# Antibody mutations against a methylated-DNA--[protein]-cysteine S-methyltransferase

A loop histidine, within reach of both antibody chains, marked the site on this methylated-DNA--[protein]-cysteine S-methyltransferase from Candidatus Peribacteria. Every structure and change in binding described here was computed, and nothing was measured at the bench.

Target sequence: MHRKAILQWAAAHIEKADLSSALRSKALRELERYFSGSCSCRMDVPLPGTAFQRLVWRSLIRVPFGHTITYGELATRIGHPRAARAVGTALRKNPLPILVPCHRVVPASGGIGEYVGGTPRKRWLLQFERTGR

Starting antibody Fv: VH: EVQLQQSGAELVKPGASVKLSCTASGFTVTSYFMHWVKQRPEQGLEWIGRIDPKTGGARYDPKFQGKATITADTSSNSAYLQVSSLTSEDTAVYYCARSSKTTLSLGYWGQGTSVTVSS VL: DIQMTQTTSSLSASLGDRVTISCRASQDINEYLNWYQQKPDGTVKLLIYYAKRLQSGVPSRFSGSGSGTDYSLTISNLEQEDVATYFCQQLYSAYWTFGGGTKLEIK

A model of the two together, with the target as the first chain:
């Protein structure tokens, strides 16, 4: 998996999103900053979806670079501790991969889990955040 | 029992380099991140960076990029810190520490290695 | 870059006292905050992680609190072995920073 390919994949999601020209430009700049090792990928963009999906995605934005969280722990943080499965469903519908860091959510049992961009991209993103490689 | 044993005190000249070691016992370094932390006299703690010994990949605070090099040797169960182009600002105690790869909390620390750069 | 401020650099208290050490972050760090104890001999131990979680082997008289930008470490029933410098640390950014430390002495 090559860095440029992952960047292009995530940028395509930004291009498809229903964003103003100004917000799209800002999102693309934040995506570039992510790959340079900057960890301030905090975007205040409108996120389409149900109230529950937005709750999941907004809490997830606050999980920092290099960290992971389990599905159950994220469910607890949003006030729905029994909703780990519903959290997983919301993560699959993530409209802005990387900027909304669903790759940081992992199973309690260990391993990588599933990802909207597939397991190879998730593995690459997690490894990049751990060591920069 | 988890232990991190660091190499002994160093007295070095400006412009030189120094390489500090941290040998782990009670665990295998490849299962964790190994970190280095600097403490100047009468000052606080500064995180230098970390290494994943399994991959050899390291991350650094920008202040130490190009100044510090973190490596690991899985066969000796050890991590190393090299500090180059030494100045009086590098006079400090250097700690190694271990974290899990998930919580990243510095749960176990070595005893520290004193480095004195004689001006 | 996130600045961590411990405004009290030195603190004196009596055995059995309850003391509180404060730490302020320059921005919201979402409870990604740890507390460390450095003994006079230089020995460093993790006390509290994720703002409130007690590290294994740490006495229950230590506790953490706070959220957002404001955090505290509380030591109840102060003992002689608690003479140390206490540091907070944020783990929210990719580049971690520590507070300046609070030295605790027993009078």

Numbering runs sequentially along each chain. Antibody residues are marked heavy or light, and all others belong to the target. Each trial modified the incumbent, the best design up to that point.

## Trial 1: heavy T103K, light N30Q

Heavy Thr103 only grazed His67, while light Asn30 lay against Arg62 and hydrogen-bonded to it, backbone included. Looking at heavy T103K with light N30Q, the predicted binding verdict was strongly unfavorable, and the starting design stayed. No reliable pose emerged. Either longer side chain may have crowded the interface.

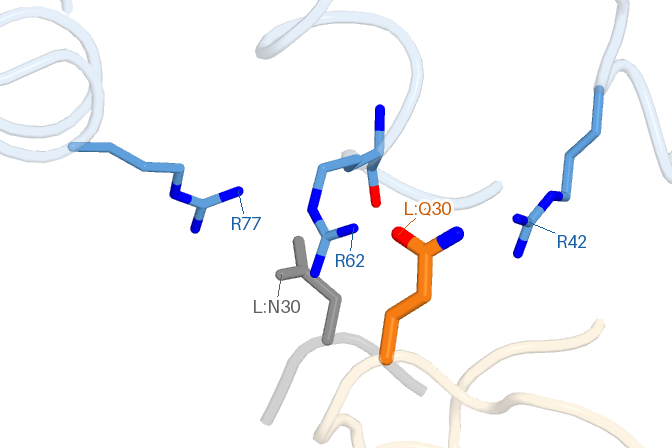
Light N30Q with Arg42, Arg62 and Arg77, showing the old side chain in gray, the new in orange and target residues in blue. These views use one predicted model apiece and draw its polar contacts as dashes; the text counts only contacts that most of the models share.

## Trial 2: heavy L104I, light Y50F

Heavy Leu104 packed against His67, and light Tyr50 against Arg77, to which it also hydrogen-bonded. Introduced together, heavy L104I and light Y50F gave a severely compromised predicted affinity and were dropped. The complex could not be placed with confidence. Losing the tyrosine hydroxyl or shifting the leucine's branch point could have been responsible.

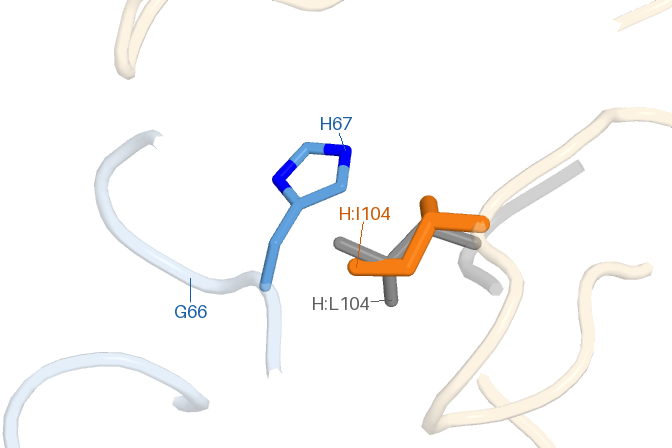
Heavy L104I with Gly66 and His67.

## Trial 3: light N30D

Light N30D put a charge on the residue that hydrogen-bonded to Arg62. Once it was in the sequence, expected affinity was lower, so the incumbent stood. Light Asp30 formed a salt bridge with Arg62, but light Asp28 lost its own, and heavy Asp52 left Thr131. The neighboring carboxylates probably competed for one arginine.

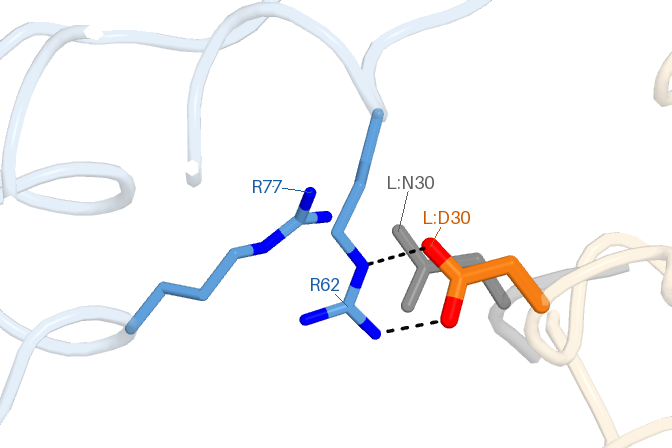
Light N30D with Arg62 and Arg77.

## Trial 4: heavy D52L, light D28Q, light L91T

Heavy Asp52 rested on Thr131, light Asp28 paired with Arg62, and light Leu91 held His67 through packing and a backbone hydrogen bond. With heavy D52L, light D28Q and light L91T under evaluation, the model predicted a far looser binder, which was discarded. There was no dependable pose. Removing acids from an arginine-rich interface was a plausible cause, as was shortening the leucine.

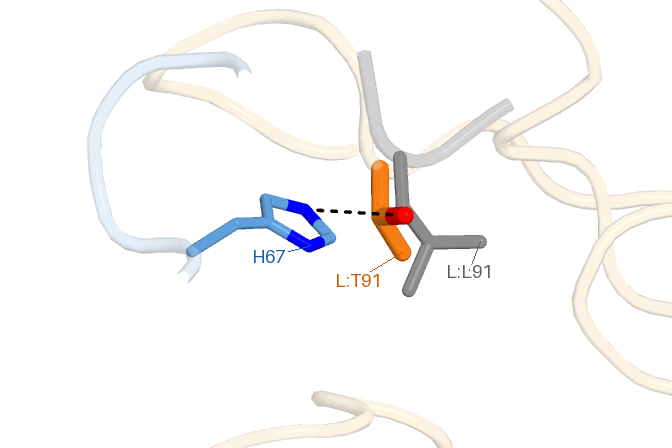
Light L91T with His67.

## Trial 5: heavy F33D, light A94V

Heavy Phe33 lay against Arg130, and light Ala94 against Phe65. The variant with heavy F33D and light A94V was predicted to bind more tightly and became the incumbent. Heavy Asp33 and Asp52 both formed salt bridges with Arg130, while light Val94 reached Cys39 and Ser40 as well as Phe65. Charge pairing, fuller packing or both apparently outweighed the hydrogen bonds lost from heavy Arg50 to Glu129 and from light Tyr50 to Arg77.

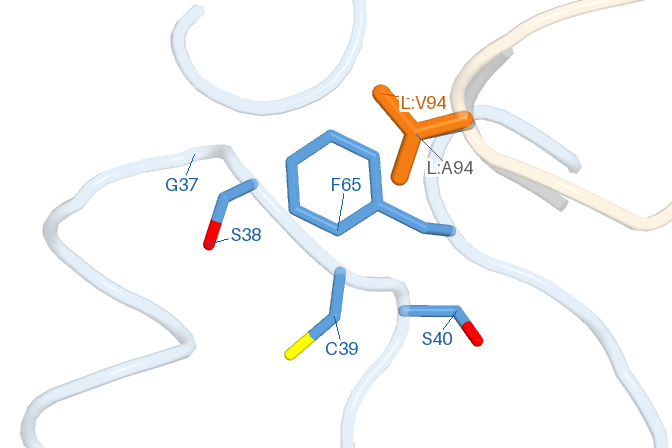
Light A94V with Ser38, Cys39, Ser40 and Phe65.

## Trial 6: heavy L104N, light Y32F, light L91S

Heavy Leu104, light Tyr32 and light Leu91 all packed around His67, and the tyrosine also touched Pro64 and hydrogen-bonded to Arg77. For heavy L104N, light Y32F and light L91S, the computed verdict was heavily unfavorable, and none was kept. No trustworthy pose was found. Together they removed a hydroxyl and much of the histidine's nonpolar cover, and either loss may have mattered.

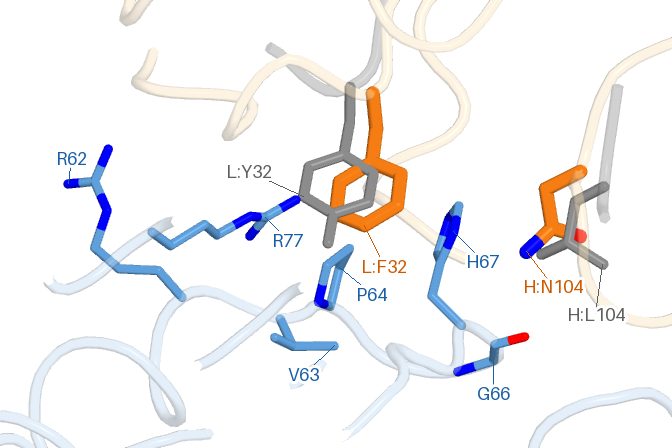
Light Y32F and heavy L104N laid onto the earlier design's pose, with Pro64, His67 and Arg77.

## Trial 7: heavy T103S

Heavy Thr103 had no persistent target contact in the incumbent. Heavy T103S gave an improved predicted affinity and was carried forward. The serine made no steady contact either, but heavy Leu104 now reached Gly66, and heavy Arg50 regained its hydrogen bond to the Glu129 backbone. Removing a methyl group may have let CDR-H3 settle more closely.

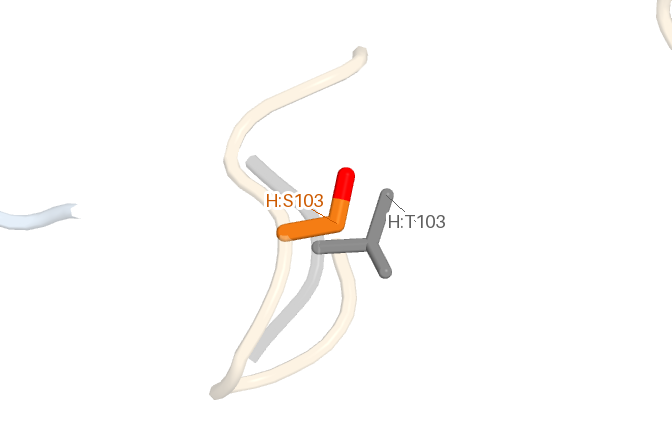
Heavy T103S, with no target residue near enough to draw.

## Trial 8: light Y92I, light S93Y

Light Tyr92 packed against Pro64 and Arg42 and hydrogen-bonded to the latter, whereas light Ser93 had no lasting contact. Once light Y92I and S93Y were in place, expected affinity was much lower, and the incumbent remained. Light Ile92 kept only Pro64, light Tyr93 met Cys39, and light Asn30 lost its hydrogen bond to the Arg62 backbone. The relocated ring seemingly could not make up for the lost hold on Arg42.

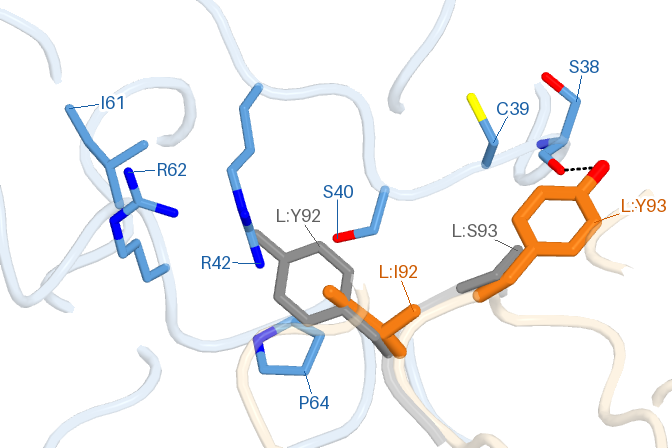
Light Y92I and S93Y with Cys39, Arg42 and Pro64.

## Trial 9: heavy L104F, heavy G107D, light N30A

Heavy Leu104 covered Gly66 and His67, heavy Gly107 had no stable contact, and light Asn30 hydrogen-bonded to Arg62. Evaluated together, heavy L104F, heavy G107D and light N30A yielded a tighter predicted binder, the new incumbent.

Heavy Phe104 covered the same residues, perhaps more fully with its flat ring. Light Ala30 still packed against Arg62, so the asparagine's hydrogen bonds appeared dispensable in this combination. Heavy Asp107 found no steady partner. The backbone of heavy Lys101 gained a hydrogen bond to Arg130, although heavy Arg50 lost its bond to Glu129 and sat close to the like charge of Arg130.

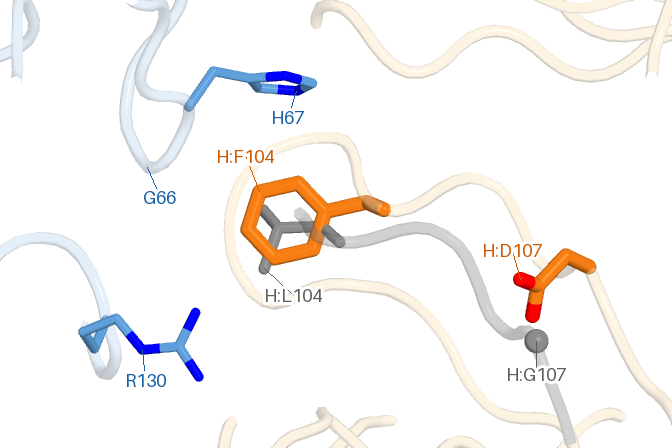
Heavy L104F and G107D with Gly66, His67 and Arg130.

## Trial 10: heavy F104D, light Y32P

Heavy Phe104 lay over Gly66 and His67, while light Tyr32 spanned Val63, Pro64 and His67 and hydrogen-bonded to Arg77. The variant carrying heavy F104D and light Y32P was predicted to bind far less tightly and was set aside. Its pose was uncertain. Both rings beside His67 were gone, and proline may also have distorted CDR-L1.

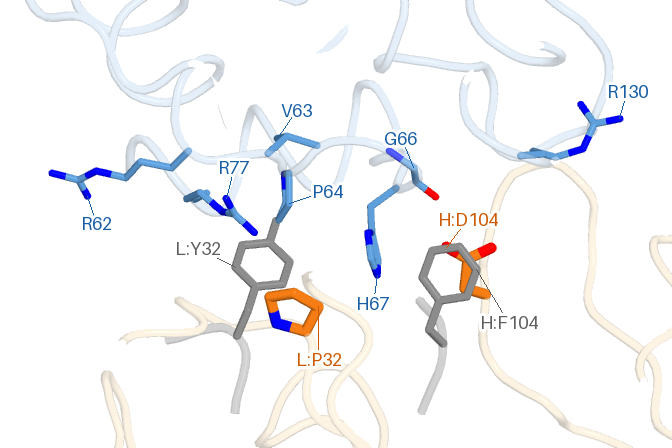
Light Y32P and heavy F104D with Pro64, Gly66, His67 and Arg77.

## Trial 11: light R53K, light W96F

Light Arg53 formed a salt bridge with Glu73 but sat near the positive Arg77, and light Trp96 had no steady target contact. Looking at light R53K with W96F, the predicted verdict was favorable, and both entered the incumbent. Neither new residue held a contact, though the backbone of heavy Ala58 gained a hydrogen bond to Arg133. Relief of repulsion near Arg77 may have helped, but the contacts did not fully explain the gain.

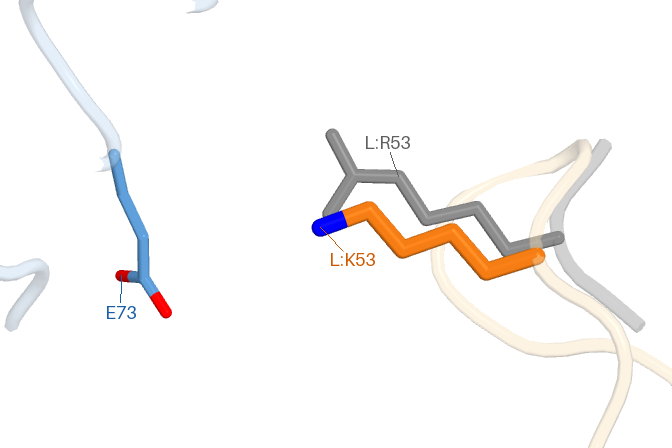
Light R53K with Glu73.

## Trial 12: heavy F104L

Heavy F104L restored the original leucine where phenylalanine had covered Gly66 and His67. Introduced alone, it reduced predicted affinity, so phenylalanine stayed. Heavy Leu104 touched only His67, and although light Leu91 gained packing there, heavy Ala58 lost its bond to Arg133. This isolated change suggested that a broad ring suited the shallow surface at Gly66, which has no side chain.

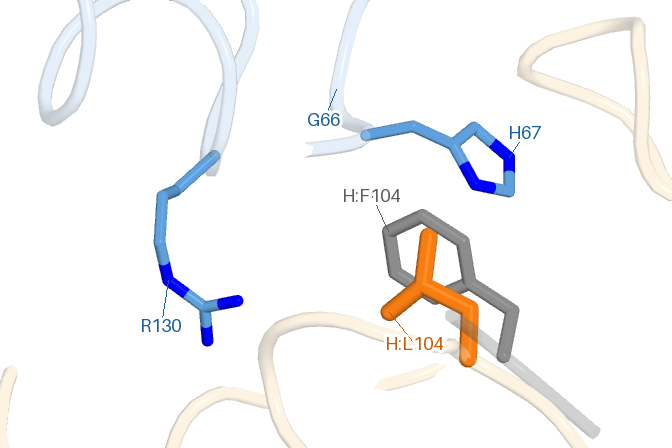
Heavy F104L with Gly66, His67 and Arg130.

## Trial 13: light Y32M, light Y50F

Light Tyr32 and Tyr50 both hydrogen-bonded to Arg77, with the former also packed along Val63, Pro64 and His67. With light Y32M and Y50F in the sequence, expected affinity was far lower, and both were rejected. No convincing pose formed. Neither replacement offered a hydroxyl, which probably left Arg77 poorly anchored.

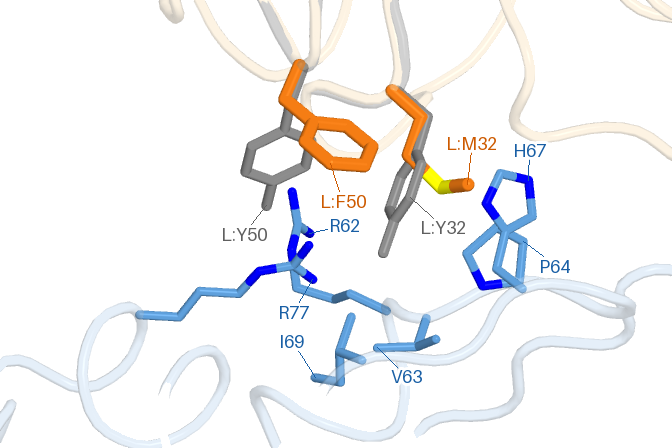
Light Y32M and Y50F laid onto the earlier design's pose, with Pro64, His67 and Arg77.

## Trial 14: heavy D52T, light Y50F

Heavy Asp52 paired with Arg130, and light Tyr50 packed against and hydrogen-bonded to Arg77. Heavy D52T with light Y50F produced a much looser binder in the model, leaving the incumbent in place. The pose was again unreliable. Each mutation took a polar partner from an arginine, and their effects could not be separated.

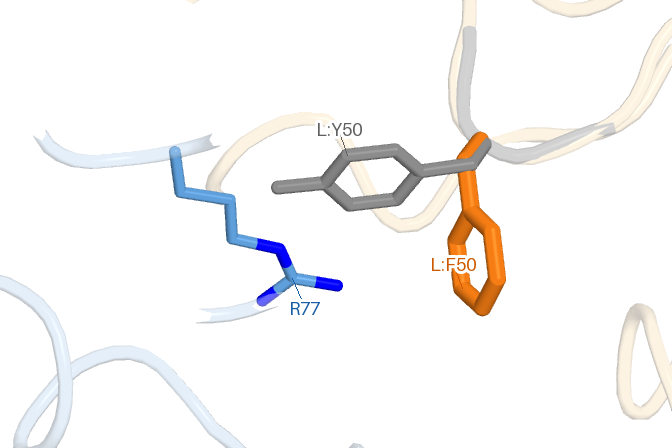
Light Y50F laid onto the earlier design's pose, with Arg77.

## Trial 15: light Y32W, light V94T

Light Tyr32 linked Val63, Pro64 and His67 with Arg77, while light Val94 packed against Ser38 and Phe65. The light Y32W and V94T variant was predicted to bind much less tightly and was not kept. Light Trp32 reached Ile69 and the Arg62 backbone, but packed against Arg77 without hydrogen-bonding to it. Light Thr94 scarcely met Phe65, and hydrogen bonds to Gly37, Ser40 and Arg133 disappeared elsewhere. The bulkier ring may have shifted the interface, or the polar threonine may have loosened it.

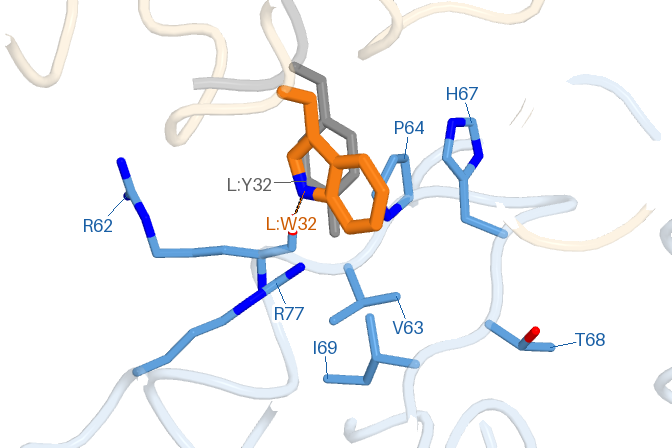
Light Y32W with Arg62, Pro64, His67, Ile69 and Arg77.

## The resulting design

The best design came from trial 11. It carried heavy F33D, T103S, L104F and G107D with light N30A, R53K, A94V and W96F. Its interface was modelled with confidence, and its predicted binding was far better than that of the start.

Final sequence: VH: EVQLQQSGAELVKPGASVKLSCTASGFTVTSYDMHWVKQRPEQGLEWIGRIDPKTGGARYDPKFQGKATITADTSSNSAYLQVSSLTSEDTAVYYCARSSKTSFSLDYWGQGTSVTVSS VL: DIQMTQTTSSLSASLGDRVTISCRASQDIAEYLNWYQQKPDGTVKLLIYYAKKLQSGVPSRFSGSGSGTDYSLTISNLEQEDVATYFCQQLYSVYFTFGGGTKLEIK

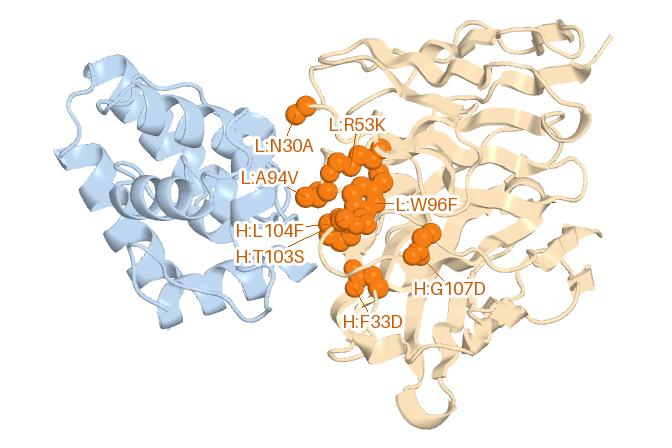
The whole final complex, with the target in pale blue, the binder in pale orange and side chains that differ from the start as orange spheres.

## What the target wanted

The predictions favored acids facing the target's arginines: heavy Asp33 and Asp52 at Arg130, and light Asp28 at Arg42 and Arg62. Beside that last acid, a small neutral residue at light 30 was accommodated, whereas another aspartate was disfavored.

From Val63 to His67, they favored ring and nonpolar packing from heavy Phe104 and light Tyr32, Tyr92 and Val94, with light Leu91 hydrogen-bonding to His67 through its backbone. Light Tyr32 and Tyr50 supplied hydroxyls to Arg77. Single mutations supported phenylalanine over leucine at heavy 104 and serine over threonine at heavy 103.

The changes to avoid were replacing those tyrosines, removing the acids and putting small polar residues around His67 or Phe65. Each accompanied a large predicted loss, though always alongside other mutations, so its individual cost remained uncertain.